# Side-chain edits in a minibinder against an SseB domain protein

The target is an SseB protein N-terminal domain-containing protein from Actinomycetes, and the sequence shown may be a single domain of it. The site combines several strands with neighbouring loops and the C-terminal tail.

Target sequence: MPQFVRYQSAVPNRHGRFPGVFALANGLRDDGLLTAEDQSWLLEANQKATEAYVDPSTVYAACYDSTVNPGARAWFVADATDLLAMTVPYLQLLDRYEVPWMQLTTRTPGRIVYQDAAQVVAVPYQHPEDWPFP

Starting minibinder, 70 residues: SIIDKYMESVAEELRRDDDREVYLFGQIKAYYKDGKVYIYVPFSGKKPEKFNNLEKFKKRLKEVYKEVKQ

Predicted structure:
């Protein structure tokens, strides 16, 4: 049974969602907060990631559509050691800029709507309001 | 407070599925097992602590977080 890993914000954004590690790093760039050195590093790292791994929306255009797949988010396959290793410098960047993040692991990320050898995109399950804290 | 938001976020993620583990800053594990929610600090020598109440869980998680961080 494969496990899945996700690195995401430890706090919700203004829409109540938890952006993933790449979105958090790109947010620092978009907000103009990166030093010139870190901005150059991020540009190169993003290019390498794009060359090495599929963007699921290029295979399934609606995979992140909020109506079709509400709350869909990507998870790394835990055995994809090269992908997980690639995320480490992104997490270190977040630490340097004091962006809080948390790690999730699970075998059941939700309803899987895209899958390849390195990642899945899953719609999270809806749970009863009082679960699991009766 | 920002720390209170962290605790709410962990609780929210654990409510999404029975098999989910949340690692806060790589040091604190929160997870659901057999109808209970647990807090565990790996390599601390302490046993996992179990909870059946959301407010007690959040309060204890905040204490553990502060203890681990300083």
């Amino acid at each position: 049974m494969p496990q899945f890993v996700r690195y995401q914000s430890a706090v919700p954004n203004r829409h109540g969602r938890f952006p993933g590690v790449f979105a958090l790093a790109n947010g620092l760039r978009d907000d103009g907060l990166l030093t010139a050195e870190d901005q150059s590093w991020l540009l190169e790292a993003n290019q390498k990631a794009t060359e090495a791994y599929v963007d699921p929306s290029t295979v399934y255009a609606a995979c992140y559509d909020s109506t079709v797949n509400p709350g869909a988010r990507a998870w790394f396959v835990a055995d994809a050691t090269d992908l997980l290793a690639m995320t480490v410098p992104y997490l270190q960047l977040l630490d340097r800029y004091e962006v809080p993040w948390m790690q999730l692991t699970t075998r059941t990320p939700g309803r899987i709507v895209y899958q390849d050898a390195a990642q899945v995109v899953a719609v999270p399950y809806q749970h009863p309001e009082d679960w699991p804290f009766p | 407070s920002i720390i209170d938001k962290y605790m709410e976020s962990v609780a929210e993620e654990l409510r999404r599925d029975d098999d989910r583990e949340v690692y806060l800053f790589g040091q604190i594990k929160a997870y659901y097992k057999d109808g209970k929610v647990y807090i565990y600090v790996p390599f601390s020598g302490k046993k996992p602590e179990k909870f059946n109440n959301l407010e007690k869980f959040k309060k204890r998680l905040k204490e553990v977080y502060k203890e681990v961080k300083q």

All structures and binding outcomes here come from computation, and none has been measured. Each variant is made from the reference, the best design so far, and compared with it.

## The tail-facing surface and the first helix

What happens with glutamate in place of Tyr32, on the binder's second strand?

The variant is predicted to bind more weakly, so the start remains the reference. Both side chains rest against target Trp131 and Pro132, but a charged carboxylate probably suits those rings less than an aromatic group does. Binder Asp19 also loses its salt bridge to target Arg107.

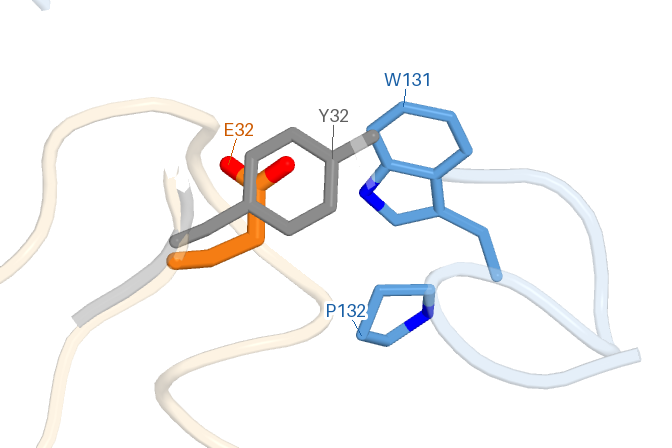
Glutamate (orange) in place of Tyr32 (gray), with target Trp131 and Pro132 (blue). These views use one predicted model apiece and draw its polar contacts as dashes; only those that persist from model to model count as bonds in the text.

How does isoleucine fare in place of Tyr6, in the binder's first helix?

It is predicted to boost binding greatly, and this variant becomes the reference. Isoleucine keeps tyrosine's contacts with target Ala10 and Val11 but gives up Pro100, while binder Ile2 now meets target Val11. The smaller side chain may let the helix sit more snugly against this loop.

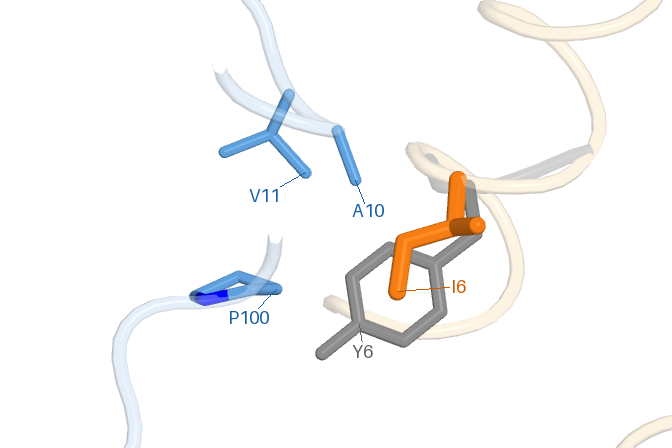
Isoleucine in place of Tyr6, with target Ala10, Val11 and Pro100.

What about phenylalanine in place of Leu14, further along that helix?

This is a far poorer predicted binder, and leucine stays. Leucine grazes target Trp131, whereas phenylalanine grazes His127, and binder Asp19 stops packing against target Arg107. Such small shifts hardly explain the loss; the bulky ring may disturb the binder's own packing.

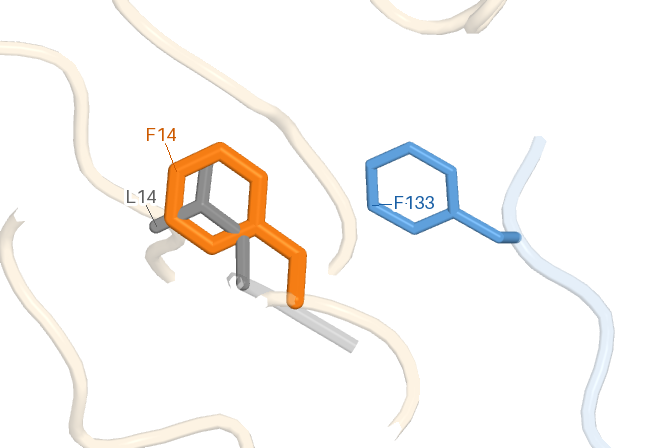
Phenylalanine in place of Leu14, with target Phe133.

What follows from aspartate in place of the neighbouring Glu13?

The variant is expected to be a much weaker binder and is dropped. Glutamate hydrogen-bonds to target Gln8, forms a salt bridge with Arg73 and lies against Leu104, but aspartate cannot be placed reliably. With the same charge and one less methylene, it probably lacks the necessary reach.

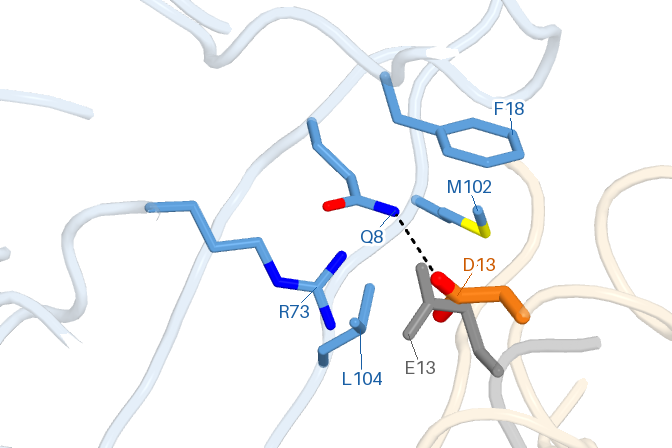
Aspartate in place of Glu13, with target Gln8, Arg73 and Leu104.

How does methionine do in place of Phe51, on the binder's fourth strand?

The edit is predicted to diminish binding and is not kept. Either residue only brushes target Phe133, so the contacts do not account for the difference.

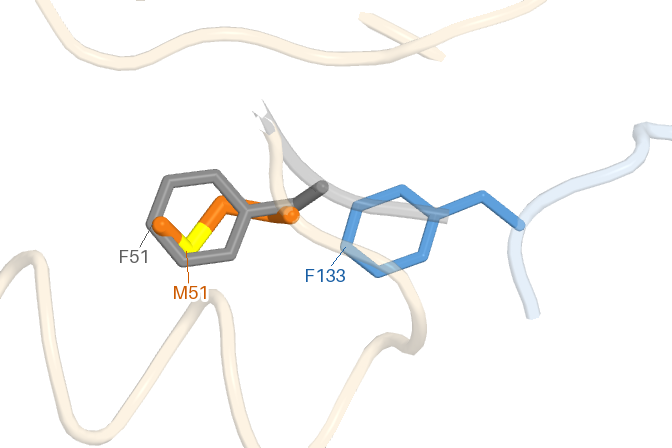
Methionine in place of Phe51, with target Phe133.

And leucine in place of Val37, on the binder's third strand?

This variant is predicted to bind more tightly and becomes the reference. Valine packs against target Phe133, while leucine reaches Trp131 as well, and binder Tyr32 gains contact with target Phe133. The extra carbon seems to fill out a hydrophobic cluster around the target's tail.

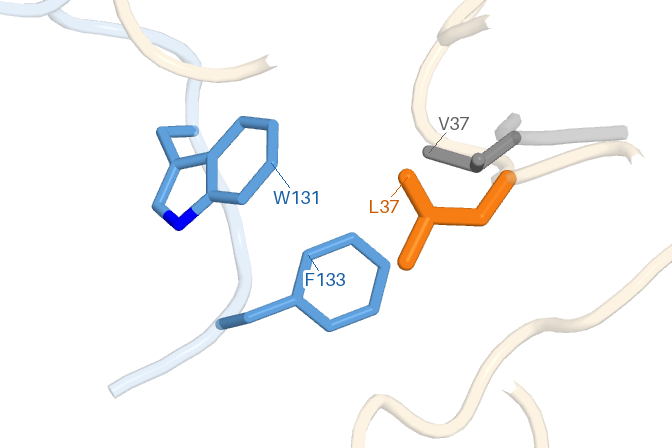
Leucine in place of Val37, with target Trp131 and Phe133.

## The polar loop and the rim

What does proline do in place of Asp18, in the loop after the binder's first helix?

It gives a poorer predicted binder, so aspartate stays. Aspartate only skims target Pro128, and proline makes no lasting contact. Binder Arg20 gains packing against target Leu104, but binder Arg16 and Asp19 lose theirs against target Pro124 and Arg107, respectively. Proline's constrained backbone may reshape the loop.

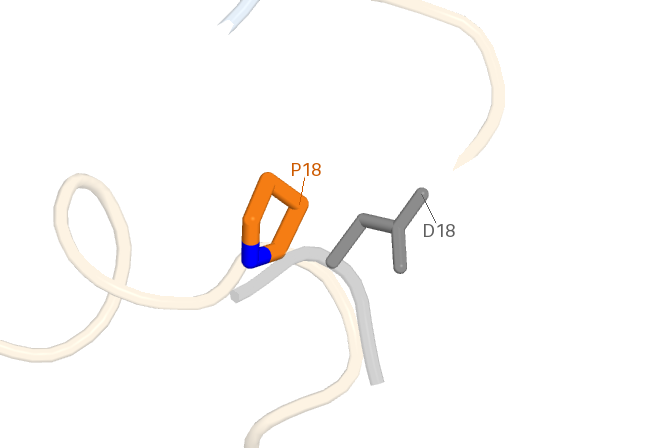
Proline in place of Asp18, with no target residue close enough to show.

Does arginine in place of Glu21, on the binder's first strand, change anything?

Predicted binding is about the same, and the reference stands. Both residues hydrogen-bond to target Thr105 backbone to backbone, which probably explains why reversing the charge is tolerated. Binder Tyr23 also gains contact with that threonine.

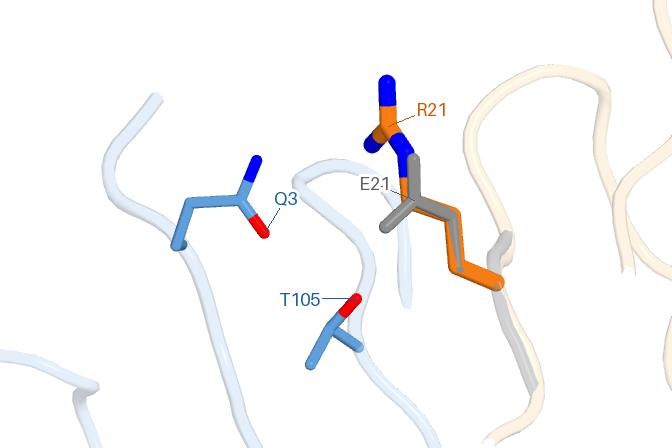
Arginine in place of Glu21, with target Gln3 and Thr105.

What comes of valine in place of Ile2, at the start of the binder's first helix?

The variant is expected to bind about as well, and isoleucine remains. The shorter valine only grazes target Val11 and Pro100, where isoleucine sat against Val11. Binder Lys5 picks up that contact, perhaps compensating.

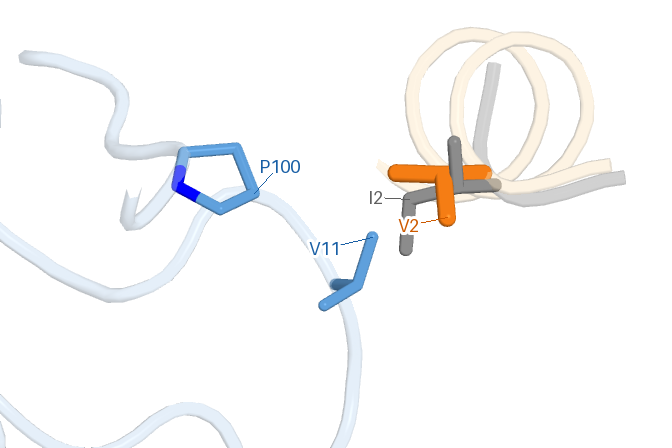
Valine in place of Ile2, with target Val11 and Pro100.

How does the binder respond to alanine in place of Asp17, in its polar loop?

Predicted binding hardly moves, and the edit is not kept. Aspartate's hydrogen bonds to target Thr106 and Thr108 disappear, but binder Asp19 takes over both partners while giving up its salt bridge to target Arg107. One acid can apparently cover for another.

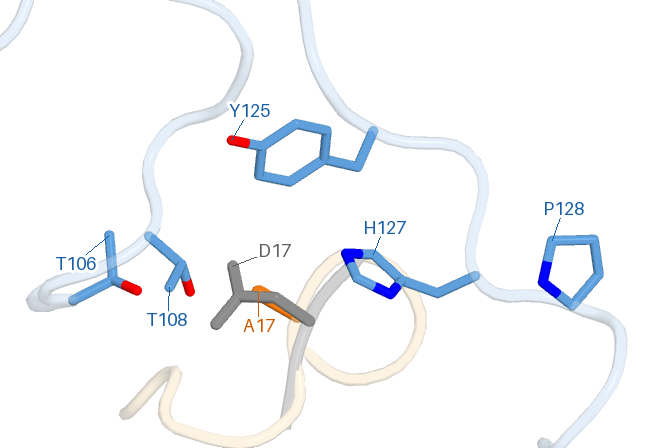
Alanine in place of Asp17, with target Thr106, Thr108 and nearby tail residues.

What about valine in place of Asn52, in a later binder loop?

This is a comparable predicted binder, leaving the reference unchanged. Both residues sit at the fringe of target Phe133, probably too far out for added hydrophobicity to matter.

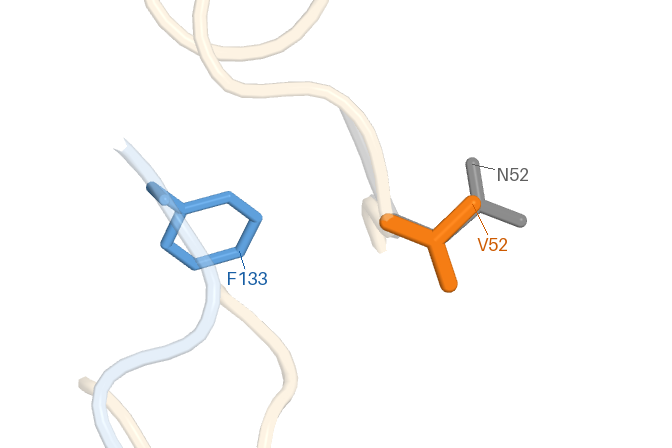
Valine in place of Asn52, with target Phe133.

What is the effect of tyrosine in place of Arg16, at the end of the binder's first helix?

Little change in binding is predicted, so arginine stays. Tyrosine keeps the contact with target Pro124, adds His127 and removes a positive charge near target Arg73. That looks favorable, but the repulsion may have been mild to begin with.

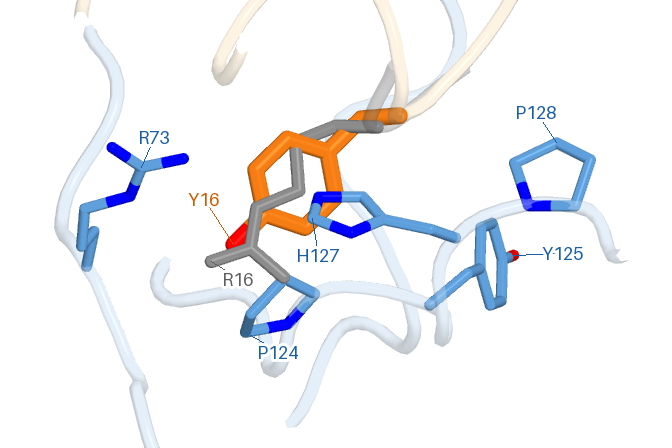
Tyrosine in place of Arg16, with target residues including Arg73, Pro124 and His127.

## The binder's strands and their neighbours

How does phenylalanine fare in place of Tyr32, on the binder's second strand?

The variant is predicted to bind about as tightly, and tyrosine is retained. The hydrogen bond to the backbone of target Asp130 gives way to packing, while the ring still meets Trp131, Pro132 and Phe133. Binder Leu14 also settles against target Trp131. Taken with the glutamate variant, this suggests that the ring matters more than its hydroxyl.

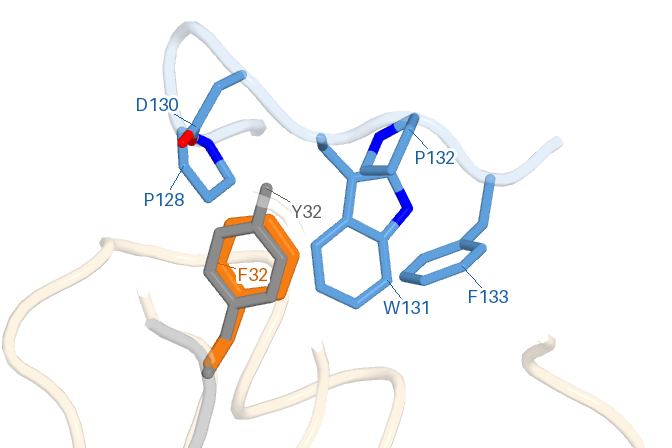
Phenylalanine in place of Tyr32, with target Pro128 and Asp130 through Phe133.

What happens with tyrosine in place of Phe51, on the binder's fourth strand?

Expected binding is similar, and the reference holds. The faint contact with target Phe133 fades, and binder Leu24 gains one with target Met102. Since methionine did worse here, an aromatic ring may support the binder's own structure.

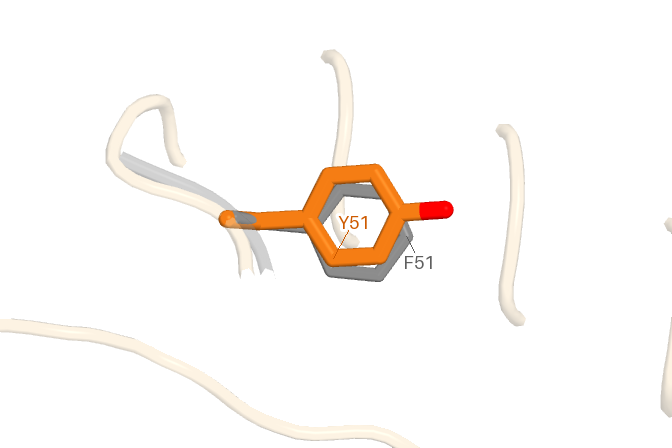
Tyrosine in place of Phe51, with no target residue close enough to show.

And tryptophan in place of Asp19, in the loop leading into the binder's first strand?

This edit is predicted to diminish binding and is set aside. Aspartate engages target Arg107 through packing, a salt bridge and a hydrogen bond to its backbone. Tryptophan loses these and only brushes target Thr105 and Thr106, so its bulk appears a poor exchange for a well-placed charge.

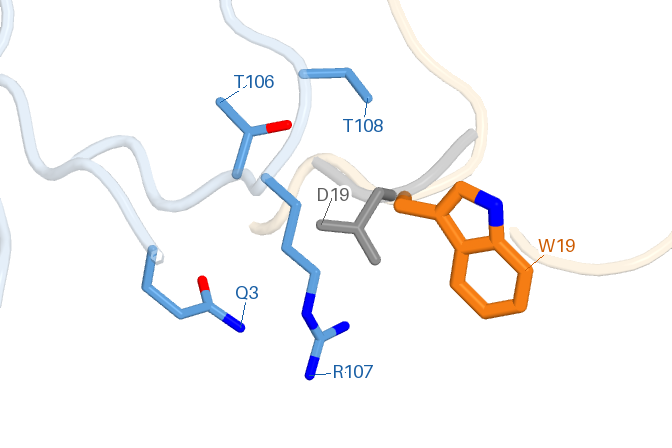
Tryptophan in place of Asp19, with target Gln3, Thr106, Arg107 and Thr108.

What does leucine do in place of Ala11, in the binder's first helix?

It leaves predicted binding much as it was, and alanine stays. Despite its size, leucine makes only the same glancing contact with target Trp131. Binder Leu24 gains packing against target Met102, without evident benefit.

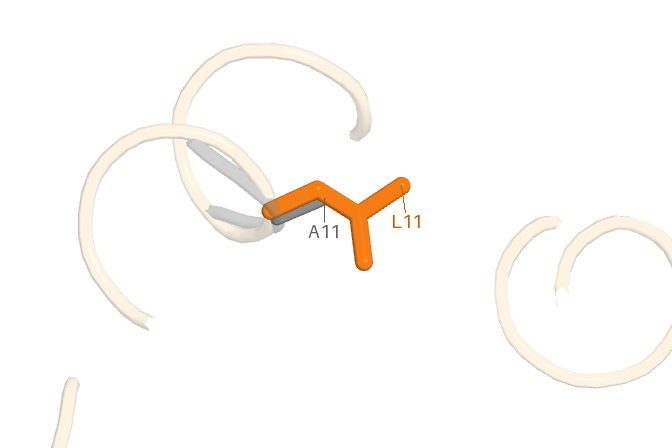
Leucine in place of Ala11, with no target residue close enough to show.

How does threonine do in place of Tyr23, on the binder's first strand?

It makes a roughly equal predicted binder and is not carried forward. Threonine preserves both the backbone hydrogen bond and the packing with target Gln103, and binder Leu24 again meets target Met102. The strand pairing seems not to need a ring here.

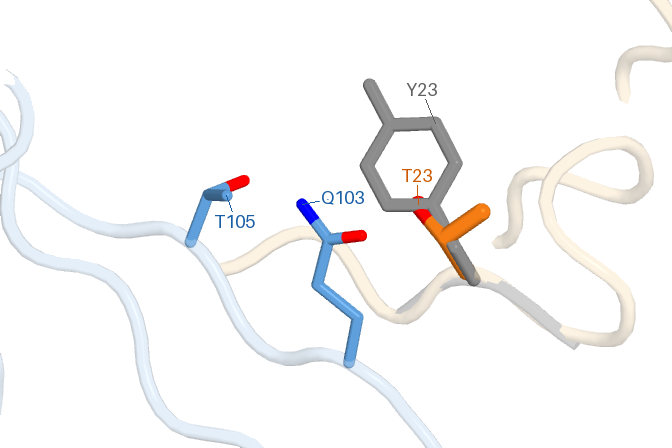
Threonine in place of Tyr23, with target Gln103 and Thr105.

## The whole interface

The best design carries isoleucine in place of Tyr6 and leucine in place of Val37. It is predicted to bind far more tightly than the start, and its interface is modelled with confidence.

Final sequence: SIIDKIMESVAEELRRDDDREVYLFGQIKAYYKDGKLYIYVPFSGKKPEKFNNLEKFKKRLKEVYKEVKQ

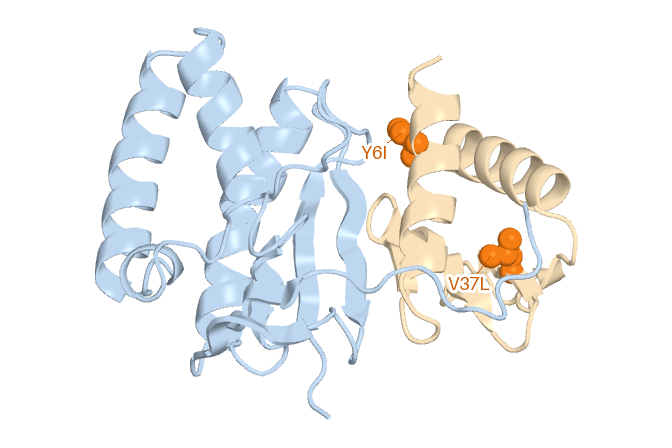
The final complex, with the target pale blue, the binder pale orange and the side chains that differ from the start as orange spheres.

The predictions favor a binder with two hydrophobic patches. One uses a compact aliphatic side chain at position 6, alongside position 2, against target Ala10 and Val11. The other holds target Trp131 through Phe133 with leucine at 37 and an aromatic ring at 32.

Among polar contacts, they favor a full-length glutamate at binder position 13 for target Gln8 and Arg73, and aspartate at 19 for target Arg107. Binder positions 21 and 23 pair with the target's strand through their backbones and tolerate the side chains tried.

The edits to avoid in the binder are, above all, a shorter acid at 13 and phenylalanine at 14. Glutamate at 32, proline at 18, tryptophan at 19 and methionine at 51 are also predicted to weaken binding.